User: The target is a GIY-YIG nuclease family protein from Oscillospiraceae.

Target sequence: MDVKTRKKEILKEYKERAITGGAYVITNKVTGKMLLMCETDLKGSQNRFNFMSMTGSCFNSKLQKDWNEFGARSFTFTILEELEMKETQNIVEFKEDLKILEELWREKLGEDKLY

Starting minibinder: SFSSAERKAIRAAARIIRLARQGREGSSEFRSEVRKLELYIRFVKIEQREREEAGDDDDQDESRRLLRLLIQILEIVRRIQQ

Backbone model:
């Protein structure tokens, strides 16, 4: 099997995989403060957090000050709710649903506890 | 009294019923309101689970009845969409 055919197969498999979005928080364990995020690809969200944790580098401006003060080990990643995009949905509609989830979770968690 | 998510669910259900009475079950607006109701119901289930785990069961009869009604409405609506 040549390289061109293999690359085409890999791209096809990637496009056909399920996309799971949702709501998560990055929590500062020392203060209890949380960064609430709703994103289309929670696996990607987890991978970005894992990279920040492993390297000790923060790429989020809202967290940067506390990350520097308390260190990477003070922060944890927790999924709050998963949402899969339906086959009958386009990405615009899915992002609208994620905004609704963000509003619900923001209200439940309390603005005073959020970055 | 109902939580914010419960109130939003009630309003979405009312809009869905109104649209159905207008013969607009095929509209994008109807589909959007049904997606909202689904999200609100999922969230209300989370809220009720947490209240049960916290031992606050005594004051939740109205919320449980509301959730049952909302689920029934959603089941009827899904049959209309098929």
């Amino acid at each position: 099997m040549d390289v061109k055919t293999r690359k085409k197969e890999i791209l096809k498999e990637y496009k056909e995989r399920a996309i799971t979005g949702g709501a998560y928080v990055i929590t500062n364990k020392v203060t209890g403060k949380m960064l609430l995020m709703c994103e289309t690809d929670l696996k990607g969200s987890q991978n970005r957090f894992n990279f920040m944790s492993m390297t000790g580098s923060c790429f989020n401006s809202k967290l940067q000050k506390d990350w520097n003060e308390f260190g990477a080990r003070s922060f944890t990643f927790t999924i709050l709710e998963e949402l899969e995009m339906k086959e009958t949905q386009n990405i615009v509609e899915f992002k609208e649903d994620l905004k609704i989830l963000e509003e619900l979770w923001r209200e439940k968690l309390g603005e005073d506890k959020l970055y | 009294s109902f939580s914010s998510a419960e109130r939003k669910a009630i309003r979405a259900a009312a809009r869905i019923i109104r649209l159905a009475r207008q013969g607009r079950e095929g509209s994008s607006e109807f589909r959007s309101e049904v997606r909202k109701l689904e999200l609100y119901i999922r969230f209300v289930k989370i809220e009720q689970r947490e209240r049960e785990e916290a031992g606050d069961d005594d004051d939740q009869d109205e919320s449980r009845r509301l959730l049952r009604l909302l689920i029934q409405i959603l089941e009827i609506v899904r049959r209309i969409q098929q």

Every structure and effect discussed here is a computed prediction, not a measurement.

The first trial is K36W+I46M. Binder K36 rests against target I100, and binder I46 against target E81 and W105. Does this variant improve binding?

Reply: No, predicted binding is about the same, so the starting design remains the baseline. W36 still touches target I100 and adds a hydrogen bond to E103, while M46 keeps isoleucine's partners. Other polar contacts shift, and the binder's lost links to target E107 and K86 may offset any gain.

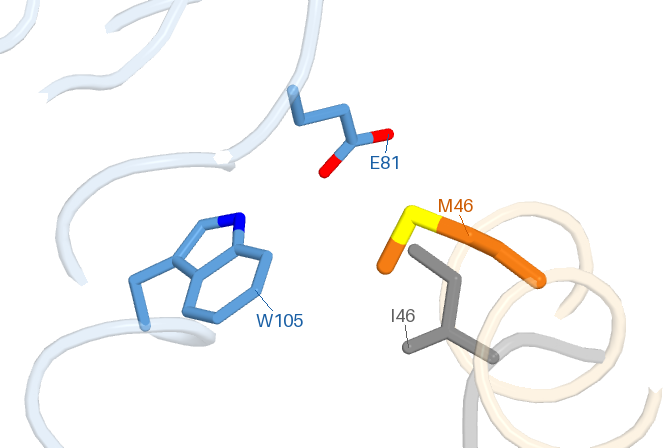
I46M beside target E81 and W105, with the old side chain gray, the new one orange and target residues blue. Here and below, any dashes link polar atoms that lie close in one sampled model; only those that persist from model to model count as bonds in the text.

User: Binder R35 touches target E93 and forms salt bridges with E96 and D97, while binder F43 nestles against target L104, W105 and K108. What verdict would you give R35Y+F43W?

Reply: Unfavourable; predicted binding falls sharply, and the binder has no reliable placement. Tyrosine cannot replace arginine's charge, and tryptophan may be too bulky at 43, but either could be responsible.

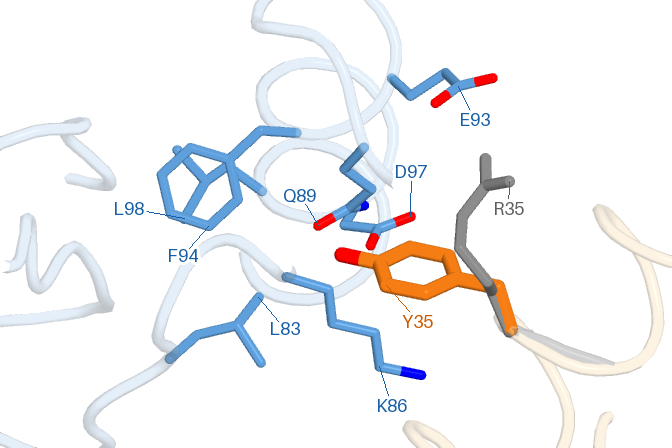
R35Y overlaid on the earlier pose, near target Q89, E93 and D97.

User: Beside F43 on the second helix, binder Y40 lies against target I100 and L104. What's the binding outcome of Y40F+F43Q?

Reply: A large predicted reduction, with no dependable bound structure. Y40F removes only a hydroxyl, so the likelier culprit is F43Q, which offers a polar amide to a largely hydrophobic patch.

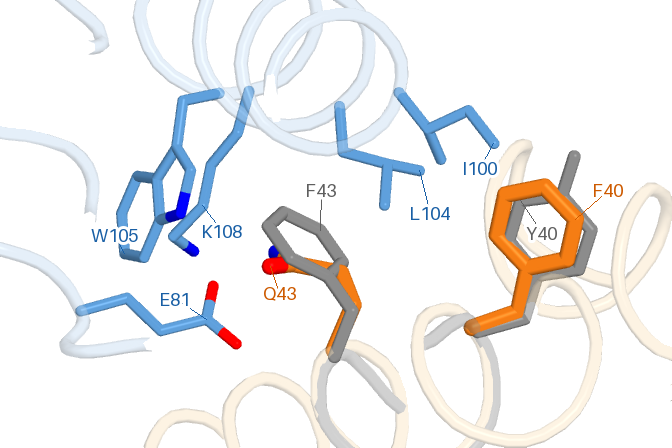
Y40F+F43Q overlaid on the earlier pose, near target I100, L104 and W105.

User: Binder E38 pairs with target K86, and binder L39 contacts target L83, D97, I100 and L101. Is E38D+L39I a good or bad idea for binding?

Reply: A good idea: predicted affinity rises, and this becomes the baseline. The shorter D38 keeps the salt bridge, while I39 touches only target D97 and I100. Binder R42 loses its links to target E81 and E82 and sits near the like-charged K86. These contacts do not explain the gain.

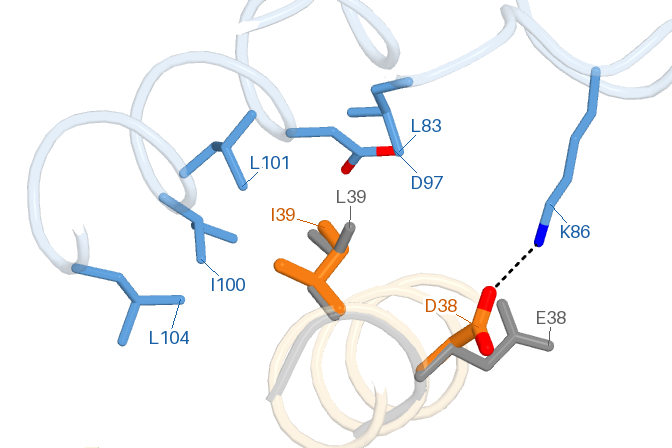
E38D+L39I with target L83, K86, D97, I100 and L101.

User: Binder A5, on the first helix, grazes target L104, which is also a partner of binder F43. Verdict on A5F+F43Y?

Reply: Strongly detrimental in the prediction, which leaves the binding mode uncertain. A large ring at 5 may crowd the interface, or the added hydroxyl at 43 may be costly to bury.

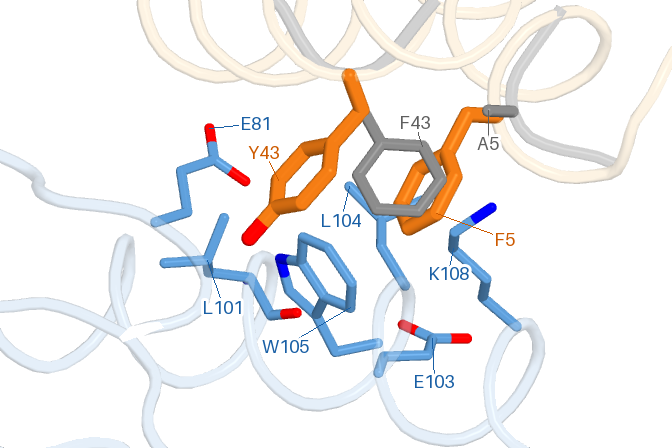
A5F+F43Y overlaid on the earlier pose, near target L104, W105 and K108.

User: Binder R35 now reaches target Q89, E93, E96 and D97, and binder I39 meets target D97 and I100. Estimate whether R35T+I39Y improves, impairs or maintains binding.

Reply: It likely impairs binding severely, and no convincing complex is predicted. Threonine lacks the reach and charge for the acidic patch, and tyrosine may not fit isoleucine's space.

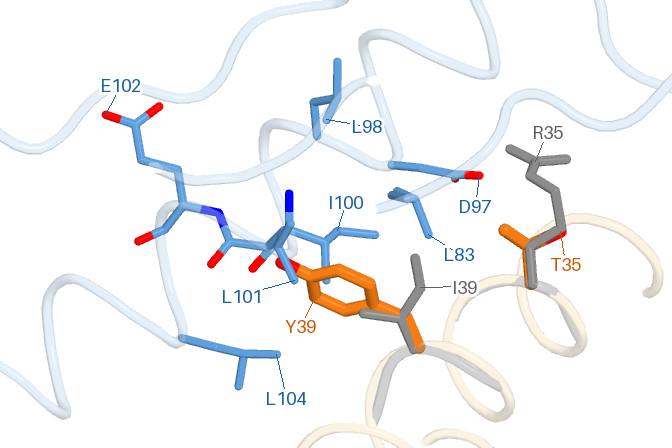
R35T+I39Y overlaid on the earlier pose, near target L83, D97 and I100.

User: Binder R35 holds that acidic patch, R42 and R78 sit near target K86, and binder I46 touches target E81. Does R35V+R42L+I46K+R78Y represent an improvement?

Reply: No, a large predicted regression, without a trustworthy pose. Removing positive charges near target K86 might ease repulsion, but losing the R35 salt bridges plausibly outweighs that. The other mutations could also contribute.

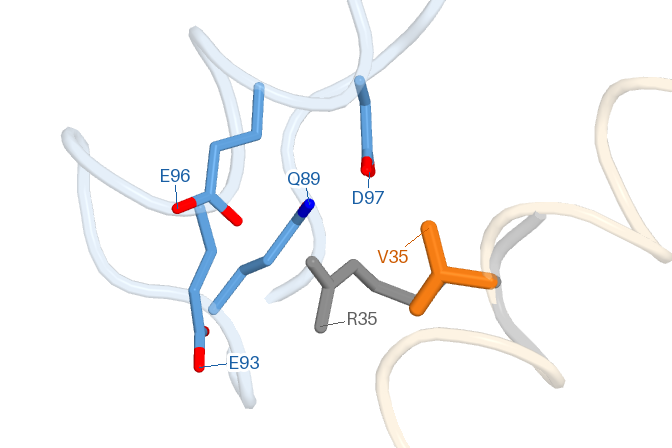
R35V overlaid on the earlier pose, near target Q89, E93, E96 and D97.

User: Binder R42 is near target K86, binder E50 pairs with target K108, and binder R18 and E53 have no consistent target partner. What verdict would you give R18A+R42N+E50D+E53A?

Reply: Neutral; predicted binding is flat, and the baseline stays. N42 brushes target E81, and D50 keeps the salt bridge. Binder I46 regains target W105, while the contacts of R35 with target Q89 and I39 with target I100 disappear, possibly an even trade.

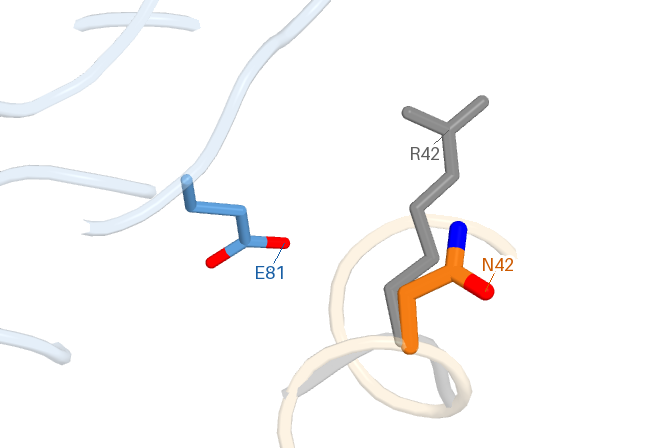
R42N beside target E81, with the old binder overlaid on the new pose.

User: Binder F43 covers target L104, W105 and K108, and R78, on the binder's third helix, lies near target K86. What's the outcome of F43V+R78Y?

Reply: A large reduction in predicted binding. V43 reaches only target L104. Y78 hydrogen-bonds to target K86 and packing grows elsewhere, but apparently neither makes up for the missing aromatic ring.

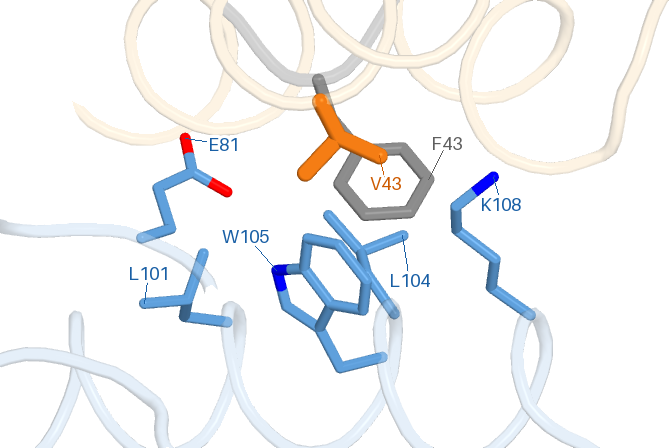
F43V with target L104, W105 and K108.

User: Binder R21 makes no lasting target contact, and I39 leans on target D97 and I100. R21A+I39L: good idea or bad?

Reply: Bad idea; predicted binding drops. L39 adds contact with target L83, but binder D38 loses its salt bridge to target K86. Isoleucine's branching near the backbone may suit its neighbour D38 better, though an effect of R21A cannot be excluded.

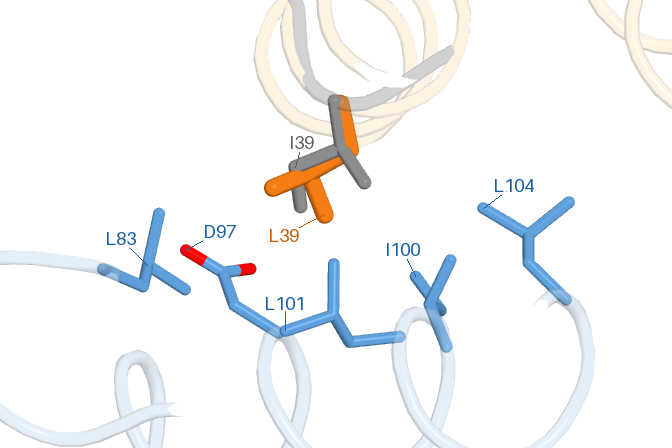
I39L with target L83, D97 and I100.

User: Binder R31 has no regular target partner, while R35 bridges to target E96 and D97. Verdict on R31Y+R35K?

Reply: Predicted to be highly detrimental, with the docking unresolved. Lysine keeps the charge, so the patch may need arginine's longer reach and broad hydrogen-bonding group. R31Y could share the blame.

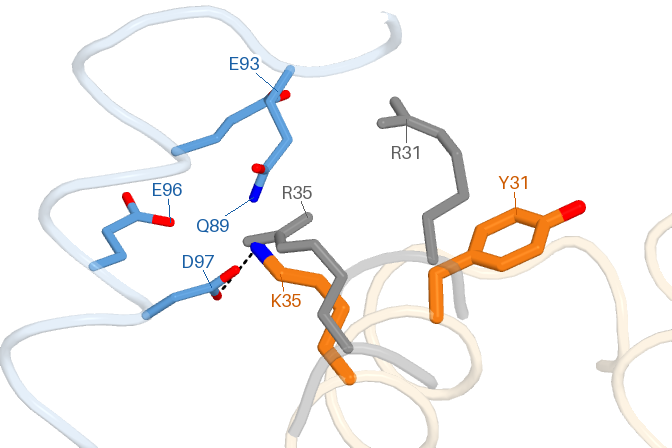
R31Y+R35K with target Q89, E93, E96 and D97.

User: Binder I39 touches target D97 and I100, and binder R42, I46 and E50 face target K86, E81 and K108, respectively. Would I39V+R42Y+I46E+E50R improve, impair or maintain binding?

Reply: It is expected to impair binding greatly, and no clear arrangement emerges. E46 would face the acidic target E81, and R50 the basic target K108, so charge repulsion is a plausible cause.

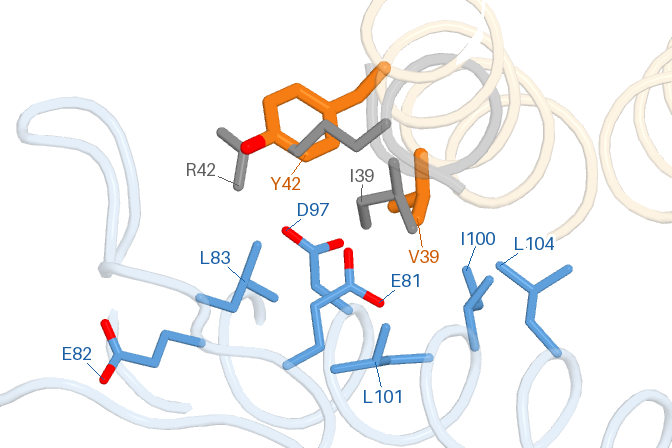
I39V+R42Y with target E81, L83, D97 and I100.

User: Binder R42 still neighbours target K86, and E50 pairs with target K108. Binder E53 and R64 make no steady contact across the interface. Is R42N+E50D+E53A+R64E an improvement?

Reply: Yes, a predicted improvement, and it becomes the baseline. N42 lightly touches target E81, D50 keeps its salt bridge, and binder I46 regains target W105. A53 and E64 do not engage the target. The same set with R18A in place of R64E is neutral, so adding E64 or keeping R18 seems to matter. Overall charge or helix stability could be involved, but the contacts do not say.

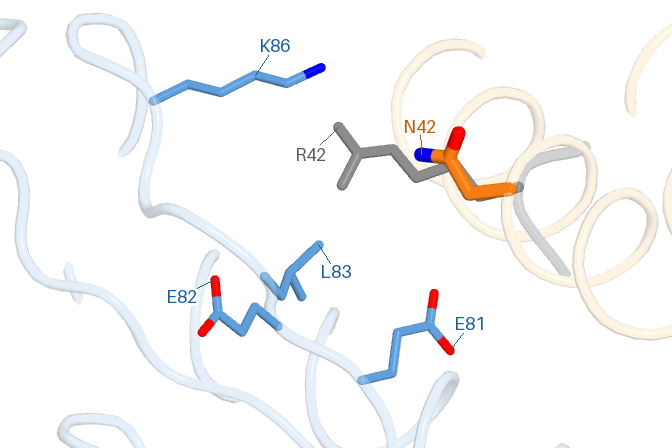
R42N with target E81, E82, L83 and K86.

User: Neither S1, at the binder's tip, nor E52, on its second helix, has a stable target contact. What verdict would you give S1G+E52R?

Reply: Neutral; computed binding is flat, so neither is kept. The new residues also lack target partners, which probably explains why even a charge reversal is tolerated.

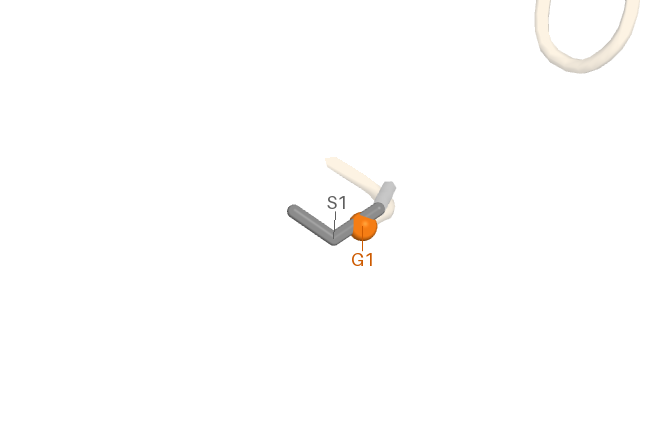
S1G, with no target residue close enough to draw.

User: Binder A5 skims target L104. Binder R35 pairs with target E96 and D97, and binder D38 and D50 with target K86 and K108. What's the outcome of A5V+R35A+D38L+D50E?

Reply: A steep predicted reduction. V5 settles against target L104 and E50 keeps its salt bridge, but A35 and L38 only graze target D97 and K86. The lost charge pairs probably cost more than the added packing returns.

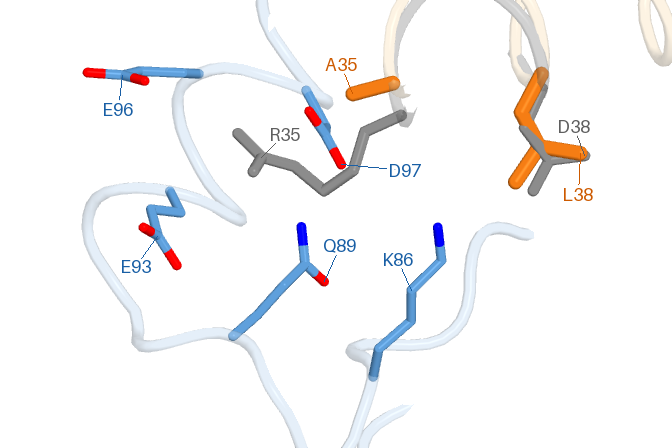
R35A+D38L with target K86, E93, E96 and D97.

User: Binder S4 and K8 hold target E107 by a hydrogen bond and a salt bridge. Binder I39 touches target D97, and R78 is near target K86. Is S4H+K8Y+I39K+R78W a good or bad idea?

Reply: A bad one; predicted binding plunges, and the binder's position is uncertain. The mutations may break both links to target E107 while putting a charge at 39, beside hydrophobic target residues.

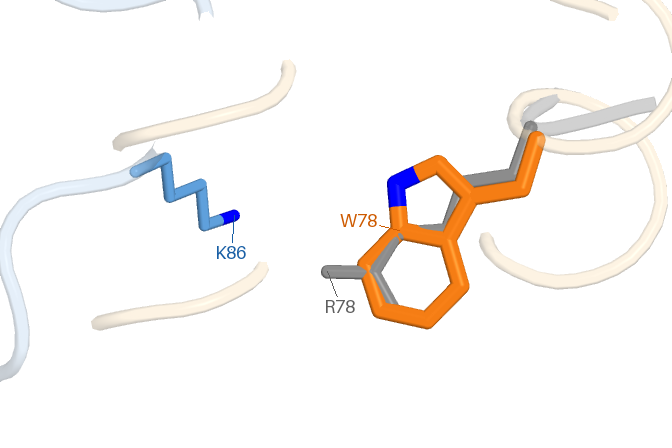
R78W overlaid on the earlier pose, near target K86.

User: Binder A5 and F43 share target L104, with F43 also on target W105 and K108. Binder D38 and I39 meet target K86 and D97. Verdict on A5I+D38A+I39E+F43I?

Reply: Very detrimental by prediction, with no credible complex. The variant removes a salt bridge partner and the aromatic ring, and places an acid by target D97. Any of these could hurt.

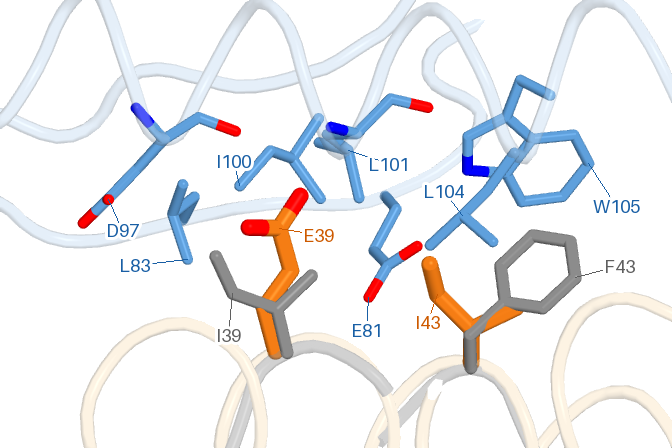
I39E+F43I overlaid on the earlier pose, near target D97, I100, L104 and W105.

User: With binder D38 paired to target K86 and F43 on its hydrophobic patch, estimate the effect of D38N+F43I.

Reply: It likely impairs binding badly, and the prediction yields no settled pose. Asparagine keeps aspartate's size without its charge, and isoleucine probably cannot cover the patch as a flat ring does.

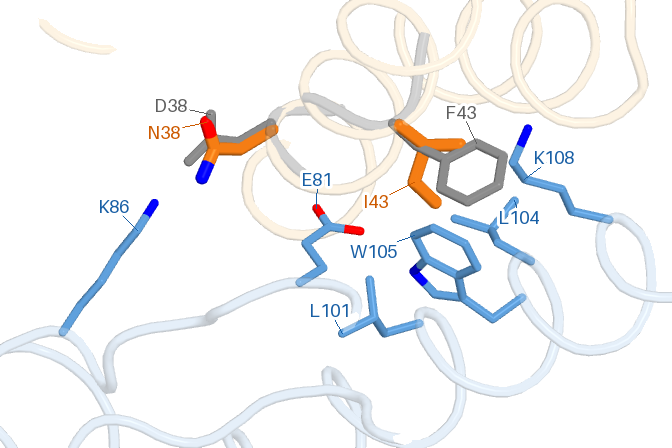
D38N+F43I overlaid on the earlier pose, near target K86, L104, W105 and K108.

User: Binder A5 just reaches target L104, and R35 forms salt bridges with target E96 and D97. Does A5I+R35N improve binding?

Reply: No, it is a large predicted regression. I5 packs against target L104, but N35 makes only glancing contact with target K86, Q89 and D97. Again, extra packing at 5 seems unable to replace the salt bridges.

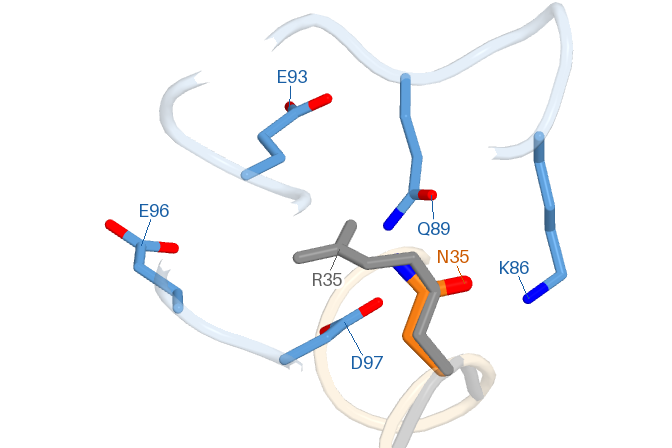
R35N with target K86, Q89, E93, E96 and D97.

User: Which design is best overall?

Reply: The baseline carrying E38D+L39I+R42N+E50D+E53A+R64E. It is predicted to bind far better than the start, with a confidently modelled interface.

Final sequence: SFSSAERKAIRAAARIIRLARQGREGSSEFRSEVRKLDIYINFVKIEQRDREAAGDDDDQDESERLLRLLIQILEIVRRIQQ

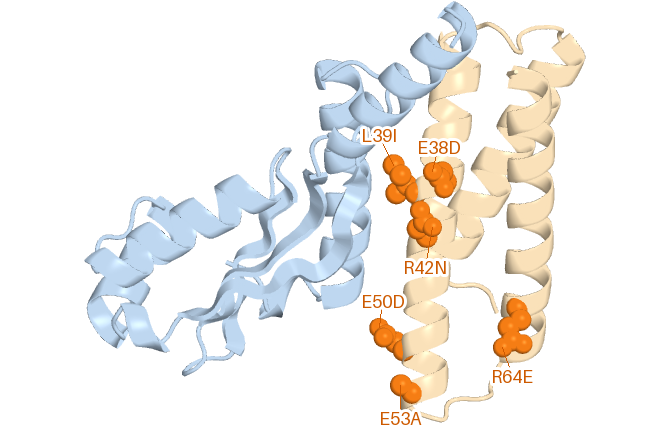
The final complex, with the target pale blue, the binder pale orange and side chains that differ from the start as orange spheres.

User: What does this target want from a binder?

Reply: The predictions favor a second helix with a hydrophobic middle flanked by complementary charges. Its apparent anchors are arginine at 35, for target E96 and D97, and phenylalanine at 43, for target L104, W105 and K108. Every variant replacing either fares far worse, even with similar side chains, although each also carries other mutations.

Binder 38 and 50 suit acids that pair with target K86 and K108, and aspartate is long enough. At 39, isoleucine alongside D38 is favored. Binder K36, Y40 and I46 add packing against target I100, L104, E81 and W105, with some tolerance at 36 and 46, while binder S4 and K8 hold target E107. Position 42 does not need arginine.

The predictions argue against designs that give up either anchor, put an aromatic or charged residue at 39, or set like charges opposite target E81 and K108. More hydrophobic bulk at binder position 5 does not rescue a design that has lost an anchor.